# A helical minibinder against ribulose-phosphate 3-epimerase

Target, bacterial ribulose-phosphate 3-epimerase: MSSILSPSLLAADFLHLGEAVTLINETEADWVHCDVMDGQFVPNISFGLPVIRDIARAARKPLDVHLMIERPEQFLADFKQAGATYLTIHQEASRHLDRSLHAIRELGMRPGIALNPATPAETLTHVLHLADLVLVMTVNPGFGGQSFIPYTLEKVKQLRQMIDASGLDIRLEVDGGVDLRTAPALLEAGADTLVAGSAIFGAPDPAAMIRQLKALG

Starting minibinder, 67 residues: SPNGDIVTEEDLKALSAEYGDEYIQMSKELEAAGASNEELYEALEELHEEQMGLIAEVKQKIAEQKQ

Backbone model:
């Protein structure tokens, strides 16, 4: 099965977001990755509901929304209304993760659980069956262009084993420092969904980079 | 370059695509040889350093041509 490629609009030129969405629509990319940062859970502020609504009007592919915000349970319905298909919340930001994952699904979205690099995979033991997607951060969240953290490969491998043992159809997504150098190791470790930002939008030919990242999987 | 030493943005795109293909080929060869995840990452790092060095040279030449 080929991997899923989800280009991150955080790395796109915000003055020309429509062109970035067109690139995703017209290439082999599969999803539109939207990183929402609140300046509290992470030390940066990105974009939110108004921008995501505009992206959703232009996108012909699913919106893969990643919430790096405190108390994400306050915004679930808002992100459904904005056009999210996957809505991923952090385990570390979710005091009632079981309840929140159920709420995401009841709203008609596909629930995801994200883990920061230092957070053990075992924190998902009791809730894995509630998710359609697990996202492993391979950098500390908050800034683009950071270097890949190699010990997260072990967590990807561990989560792949947990997902396979469950017999459930759960995507294993990686986000942070994903490029042609890092993607082969991540795919071999068991990731099946790649989030790439600066590798694509900073490339001399973003469409060619998308094709090449897809060819790896 | 066959362009009489004139280097263009199209040359930069072609160079990037050639390295992209080499990443793909090398990863397939290493996987067939049984390389671990860490071995894949470490082996491709050397190719990355070569790519970054050559891209910097091409960008330098383009900048010099604009003077």
């Amino acid at each position: 099965m080929s991997s899923i490629l989800s280009p991150s609009l955080l790395a796109a030129d915000f003055l020309h977001l429509g062109e970035a969405v067109t690139l995703i629509n017209e290439t082999e990319a599969d999803w539109v990755h939207c990183d929402v940062m609140d300046g509290q859970f992470v030390p940066n502020i990105s974009f939110g509901l108004p921008v995501i609504r505009d992206i959703a009007r232009a996108a012909r592919k699913p919106l893969d929304v990643h919430l790096m915000i405190e108390r994400p349970e306050q915004f679930l319905a808002d992100f459904k209304q904005a056009g999210a298909t996957y809505l991923t919340i952090h385990q570390e930001a979710s005091r009632h993760l079981d309840r929140s994952l159920h709420a995401i699904r009841e709203l008609g979205m596909r629930p995801g659980i994200a883990l920061n690099p230092a957070t053990p995979a075992e924190t998902l033991t009791h809730v894995l069956h509630l998710a359609d997607l697990v996202l492993v951060m391979t950098v500390n969240p908050g800034f683009g262009g950071q270097s890949f953290i190699p010990y997260t490969l072990e967590k990807v491998k561990q989560l792949r084993q947990m997902i396979d043992a469950s017999g459930l159809d759960i995507r294993l997504e990686v986000d942070g420092g994903v490029d042609l150098r890092t993607a082969p190791a991540l795919l071999e470790a068991g990731a099946d969904t790649l989030v790439a930002g600066s590798a694509i939008f900073g490339a001399p030919d973003p469409a060619a980079m998308i094709r090449q990242l897809k060819a790896l999987g | 370059s066959p362009n009489g030493d004139i280097v263009t943005e199209e040359d930069l795109k072609a160079l990037s695509a050639e390295y992209g293909d080499e990443y793909i080929q090398m990863s397939k060869e290493l996987e067939a040889a049984g390389a671990s995840n860490e071995e894949l990452y470490e082996a491709l790092e050397e190719l990355h350093e070569e790519q970054m060095g050559l891209i910097a040279e091409v960008k330098q030449k383009i900048a010099e041509q604009k003077q």

The site lay on helices and loops toward the target's C-terminus. Nonpolar residues, including F148, L180, P184, A185, A189, P204 and L216, were interspersed with charged ones such as E154, K157, R181 and E188. All structures here were computed rather than measured, so every effect on binding is a prediction.

In the starting design, binder helix 1 gathered L12, K13 and S16 around target P204, and hydrogen-bonded to target Q212 through D21 and the backbone of A17. Farther along, Y23, I24 and S27 reached target L180, L216 and P184, respectively. Binder helix 2 ran from N37, beside target K157, through L40 and Y41 to L44 and H48, which both rested on target R181. Each variant was made from the best design so far, called the template, and compared with it.

## The central surface, from target R181 to E188

The variant L40M + E45D was level with the starting design by the score. Both mutations were on binder helix 2. L40 had lain against target A185 and E188, whereas methionine settled on P184. Binder E45 had only grazed target R181, and the shorter aspartate packed against it and formed a salt bridge. An attractive new ion pair thus came with no net benefit, and the template stayed as it was.

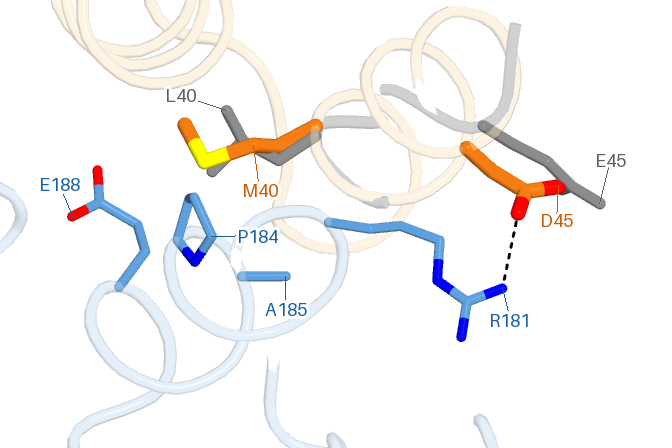
Binder L40M + E45D beside target R181, P184, A185 and E188, with old side chains in gray, new ones in orange and target residues in blue. Here and below, any dashes link polar atoms that lie close in one sampled model; some don't hold up in repeat predictions, and the text doesn't count them.

E31F, on helix 1, gave neither a better nor a poorer predicted binder. Binder E31 had sat close to the like charge of target E188. Phenylalanine removed that pairing and leaned on E188, while binder L40 traded its contact with E188 for one with target P184. Any relief of repulsion may have been offset by the cost of fitting a ring there. The mutation was not kept.

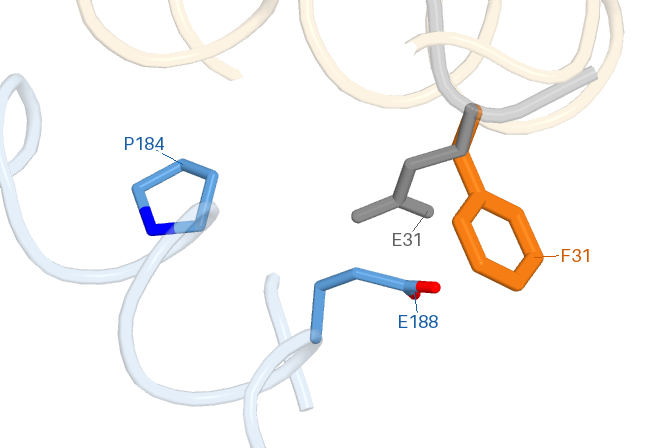
Binder E31F with target P184 and E188.

With S27D + Y41D, the design was a far poorer predicted binder. Binder S27 had fitted against target P184, and Y41 had covered target F148 and T182. The variant could not be placed on the target with confidence, leaving no new contacts to read. Carboxylates are costly to strip of water against largely nonpolar surfaces, which could explain the loss at either position.

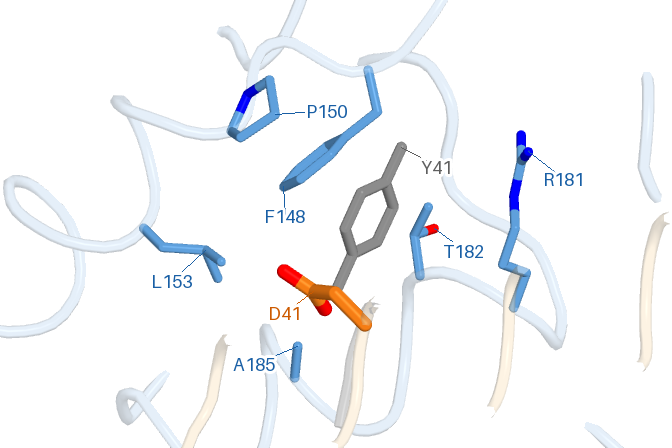
Binder Y41D, overlaid on the template's pose, with target F148, P150, L153, R181, T182 and A185.

## The patch beside target K157 and A189

N37W was superior by the score and became the template. On helix 2, binder N37 had hydrogen-bonded to target K157 and touched E188 and A189. Tryptophan gave up K157, kept the other two, and spread onto target L153, E154 and A185. Elsewhere, binder L40 gained target P184 and Y41 lost T182. Since this was a single mutation, the gain belonged to it, and it suggested that this alanine-bearing patch suited a nonpolar partner better than an amide, even at the price of a hydrogen bond.

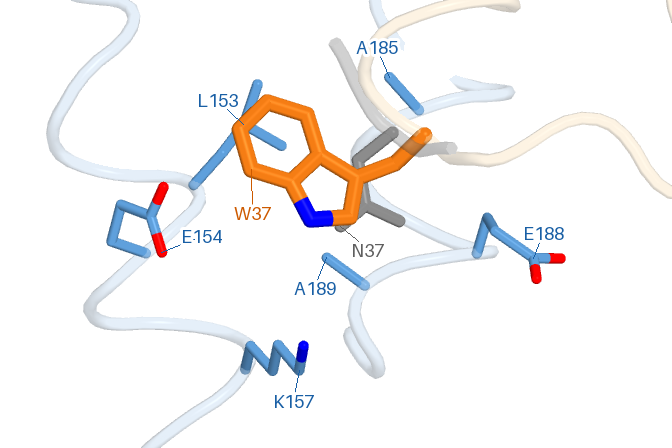
Binder N37W among target L153, E154, K157, A185, E188 and A189.

## Target R181 and the stretch from P204 to Q212

A17S + H48D was far inferior by the score to the new template. Binder A17 had used its backbone to hydrogen-bond to target Q212, and H48 had lain against target R181. No reliable arrangement of the complex emerged for the variant. Aspartate might seem a natural partner for arginine, but it lacks the reach and flat face of histidine. Serine could in principle keep the backbone bond, though it favors a helix less than alanine does. Either change might have been responsible.

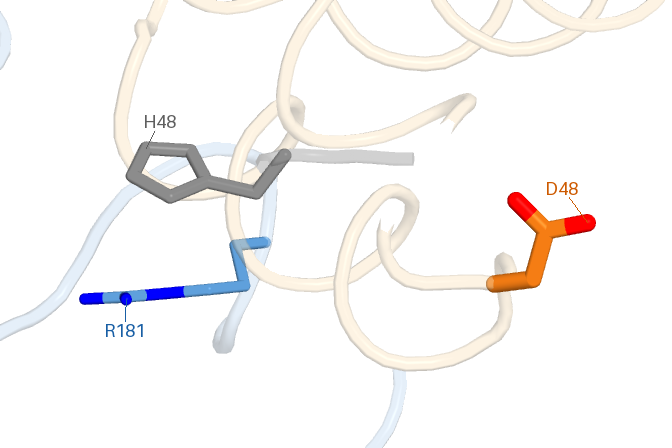
Binder H48D, superimposed on the template's pose, beside target R181.

The pair S16E + E45K made a much poorer predicted binder. In the template, binder S16 sat against target P204, and E45 by now formed a salt bridge with target R181. The variant's position on the target was uncertain. Lysine would have turned attraction to the arginine into repulsion, and glutamate would have brought a larger, charged group up to the proline, but the two effects could not be separated.

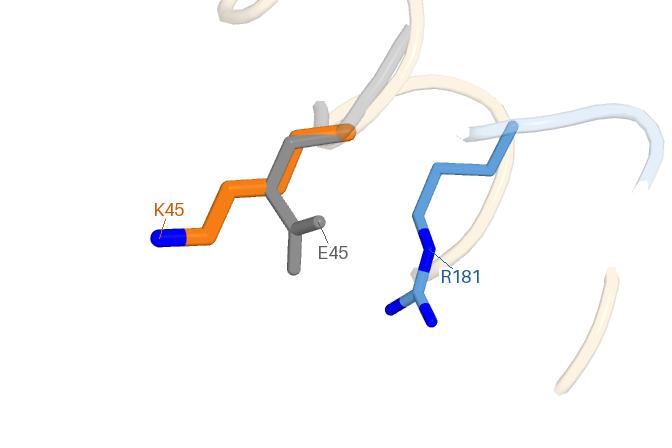
Binder E45K, laid onto the template's pose, with target R181.

## The face around target L180, P184 and L216

S27L alone was far inferior by the score. The contact between binder S27 and target P184 had no counterpart to inspect, because the variant found no dependable pose. Leucine ordinarily suits both a helix and a proline neighbor, so the likely trouble was size. A close approach of helix 1, with room for only a small side chain, would also fit the earlier result with aspartate.

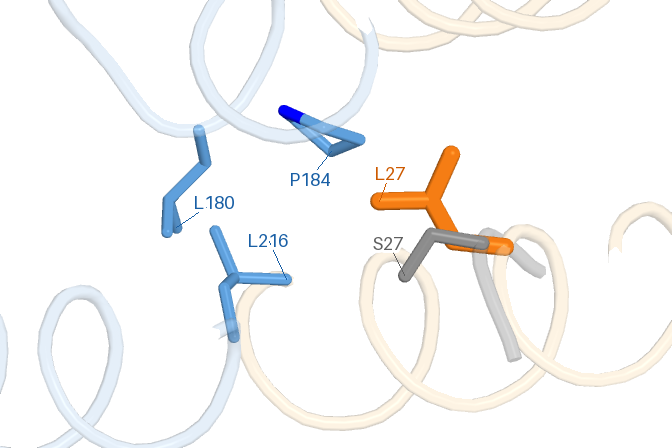
Binder S27L, overlaid on the template's pose, with target L180, P184 and L216.

Y23F + I24Q, also on helix 1, yielded a far poorer predicted binder. Phenylalanine preserved the tyrosine's contacts with target L180 and R181. Binder I24 had touched both target Q212 and L216, but glutamine retained only L216, and the hydrogen bond from binder D21 to Q212 disappeared. The contacts pointed toward the loss of the branched, nonpolar isoleucine, although a role for the tyrosine hydroxyl was not excluded.

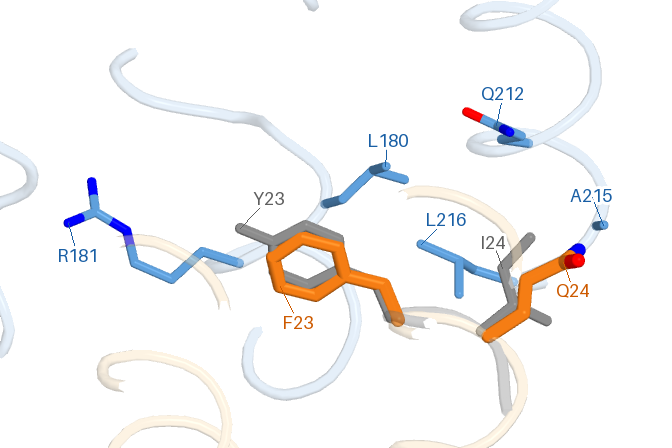
Binder Y23F + I24Q with target L180, R181, Q212, A215 and L216.

By the score, E31W was greatly inferior to the template. It removed the binder acid next to target E188, yet the complex could no longer be modeled with confidence. Phenylalanine had been tolerated here on the starting design, so the larger indole may have exceeded the available space. Removing the like charge was evidently not enough in itself.

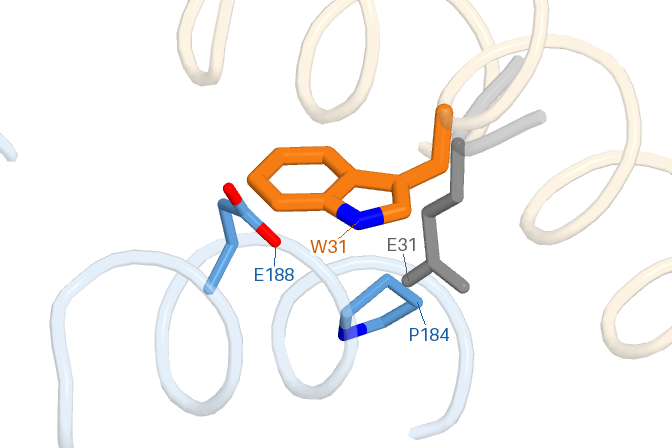
Binder E31W, placed on the template's pose, near target P184 and E188.

L44Y was a poorer predicted binder. On helix 2, binder L44 had spanned target R181 and P184, whereas tyrosine lay on R181 and L180. Binder L40 also lost P184, while E45 gained packing against R181. Two side chains had therefore left the proline, and the new contacts apparently did not make up for that nonpolar cover. The template still carried N37W alone.

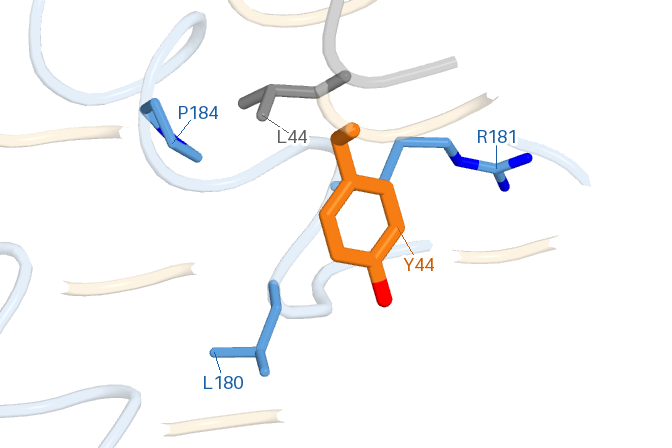
Binder L44Y with target L180, R181 and P184.

## The rim at target E154 and K157

W37A + M52E was a better predicted binder, and both mutations were carried forward. Alanine kept the tryptophan's contacts with target A185, E188 and A189 but no longer reached L153 or E154. Its neighbor, binder E38, gained a salt bridge with target K157. Binder position 52 had no steady contact with the target as either methionine or glutamate.

Tryptophan's earlier advantage over asparagine therefore need not have come from bulk. A methyl group may have been enough for this patch while leaving room for the ion pair, though an indirect contribution from M52E remained possible.

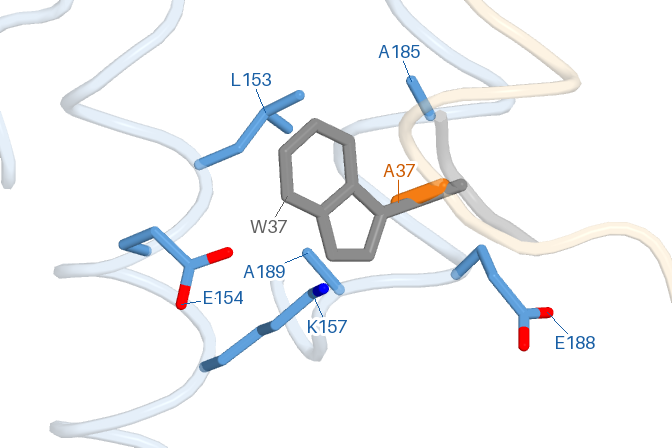
Binder W37A among target L153, E154, K157, A185, E188 and A189.

## Target P204, P184 and nearby E188

The combination L12W + L44Q was far inferior by the score. Tryptophan at binder position 12 still touched target P204, and glutamine at 44 still touched R181 and P184, so the contacts did not explain the drop. A polar amide may have been a poor substitute for leucine against P184, or the indole may have fitted awkwardly on helix 1.

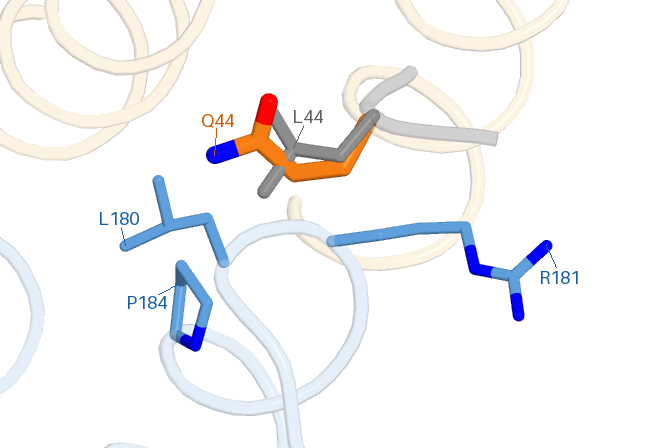
Binder L44Q with target L180, R181 and P184.

E31K + G53P was superior by the score, and this variant took over as the template. Where binder E31 had faced the like charge of target E188, lysine only brushed P184, L187, E188 and L216. Binder position 53, on helix 2, made no lasting target contact before or after. A flexible, positive side chain near E188 plausibly improved the electrostatics without the rigid bulk of the aromatics tried there. No salt bridge appeared, however, and the proline's share in the gain was unknown.

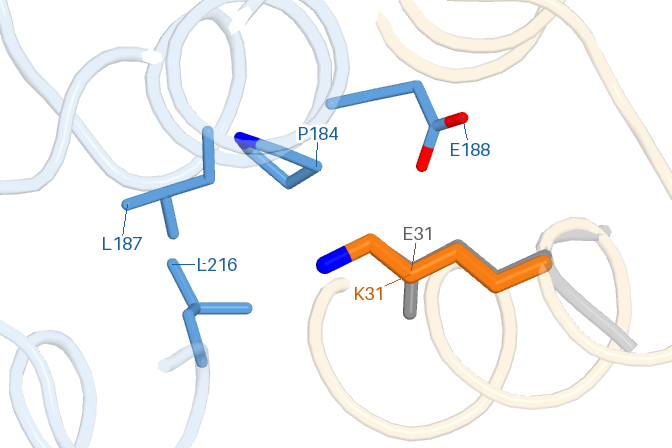
Binder E31K with target P184, L187, E188 and L216.

## The target loops at F148 and R181

E38P + Y41P produced a much poorer predicted binder. Binder E38 had held the salt bridge to target K157, despite lying near the acidic E154, and Y41 in this template covered target F148, P150 and T182. The variant had no trustworthy placement. Besides removing those side chains, the prolines would have deprived helix 2 of backbone hydrogen bonds, probably distorting it just where it met the target. Proline 53, by contrast, lay beyond the contacting stretch.

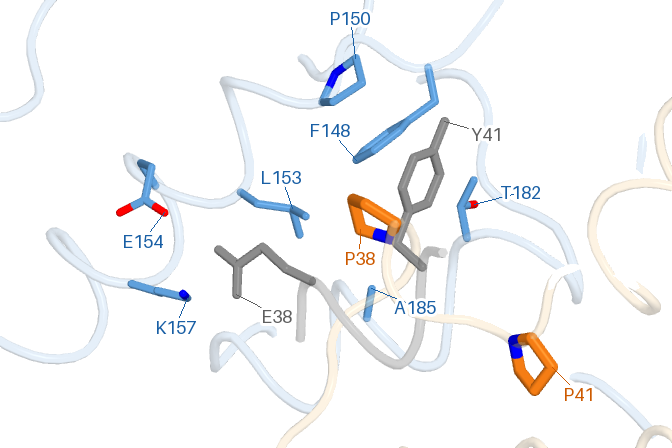
Binder E38P + Y41P, overlaid on the template's pose, with target F148, P150, L153, E154, K157, T182 and A185.

Y23W + H48M was inferior by the score. Binder Y23 had touched target L180 and R181, but tryptophan kept only L180. Methionine at 48 stayed on R181 as histidine had, and binder Y41 gained a contact with that arginine. The rings at 23 and 48 had both gone from R181, which may have mattered because flat side chains pack well against a guanidinium group.

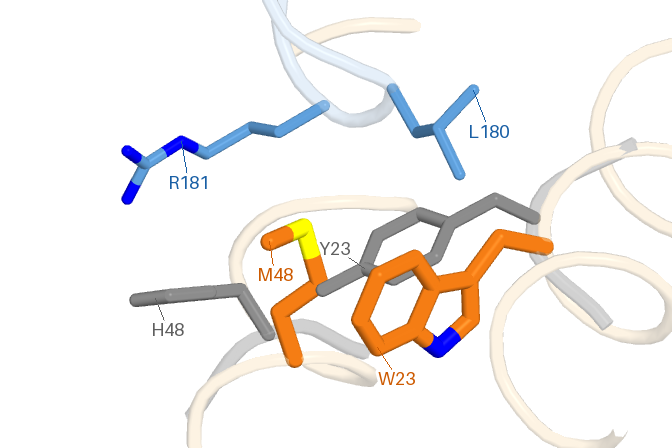
Binder Y23W + H48M with target L180 and R181.

At the same positions, Y23Q + H48Y was about as good a predicted binder as the template. Glutamine also kept only target L180, tyrosine at 48 lay against R181, and binder L40 lost target P184. Losing the contact from position 23 to R181 was thus tolerable in this setting. The ring at 48 may have compensated, or tryptophan's bulk may have been the earlier problem. The template was unchanged.

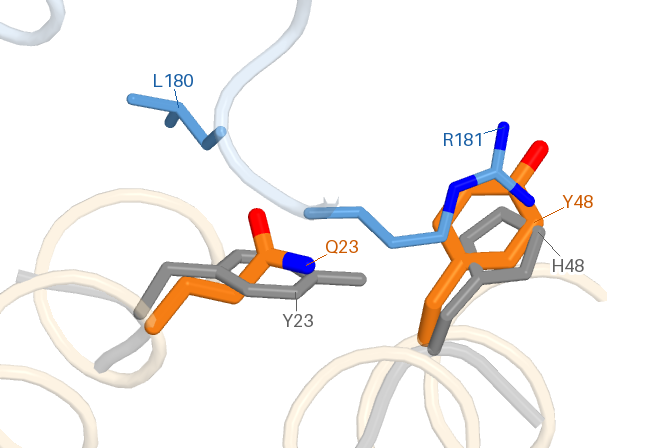
Binder Y23Q + H48Y with target L180 and R181.

## The interface as a whole

The best design carried E31K + N37A + M52E + G53P relative to the start. It was a far better predicted binder than the starting design, and its interface was modeled with confidence.

Final sequence: SPNGDIVTEEDLKALSAEYGDEYIQMSKELKAAGASAEELYEALEELHEEQEPLIAEVKQKIAEQKQ

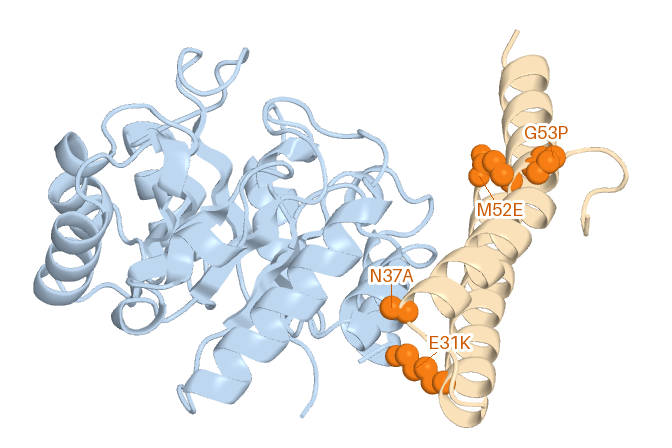
The whole final complex, with the target in pale blue, the binder in pale orange and the side chains that differ from the start as orange spheres.

The predictions favored a close, largely nonpolar fit around target P184, with a small residue at binder position 27 and leucine at 44. Leucine at 40 completed it, and methionine was tolerated there alongside E45D. Along helix 1, the best design retained L12, K13 and S16 on target P204, I24 on L216, and the hydrogen bonds from A17 and D21 to Q212. Around target R181, the favored designs had an acid at binder position 45 and a ring at 48, with tyrosine at 23 replaceable in one pairing. Binder Y41 supplied aromatic cover for target F148 and P150.

At the edges, the predictions favored a nonpolar residue at binder position 37, where alanine sufficed, glutamate at 38 facing target K157, and lysine at 31 near target E188, although the alanine and lysine each arrived with a second mutation. They disfavored leucine at 27, tryptophan at 31 and tyrosine at 44. On the less direct evidence of paired mutations, they also disfavored polar or charged replacements at 24, 41 and 44, a positive charge facing target R181, and prolines within the contacting part of helix 2.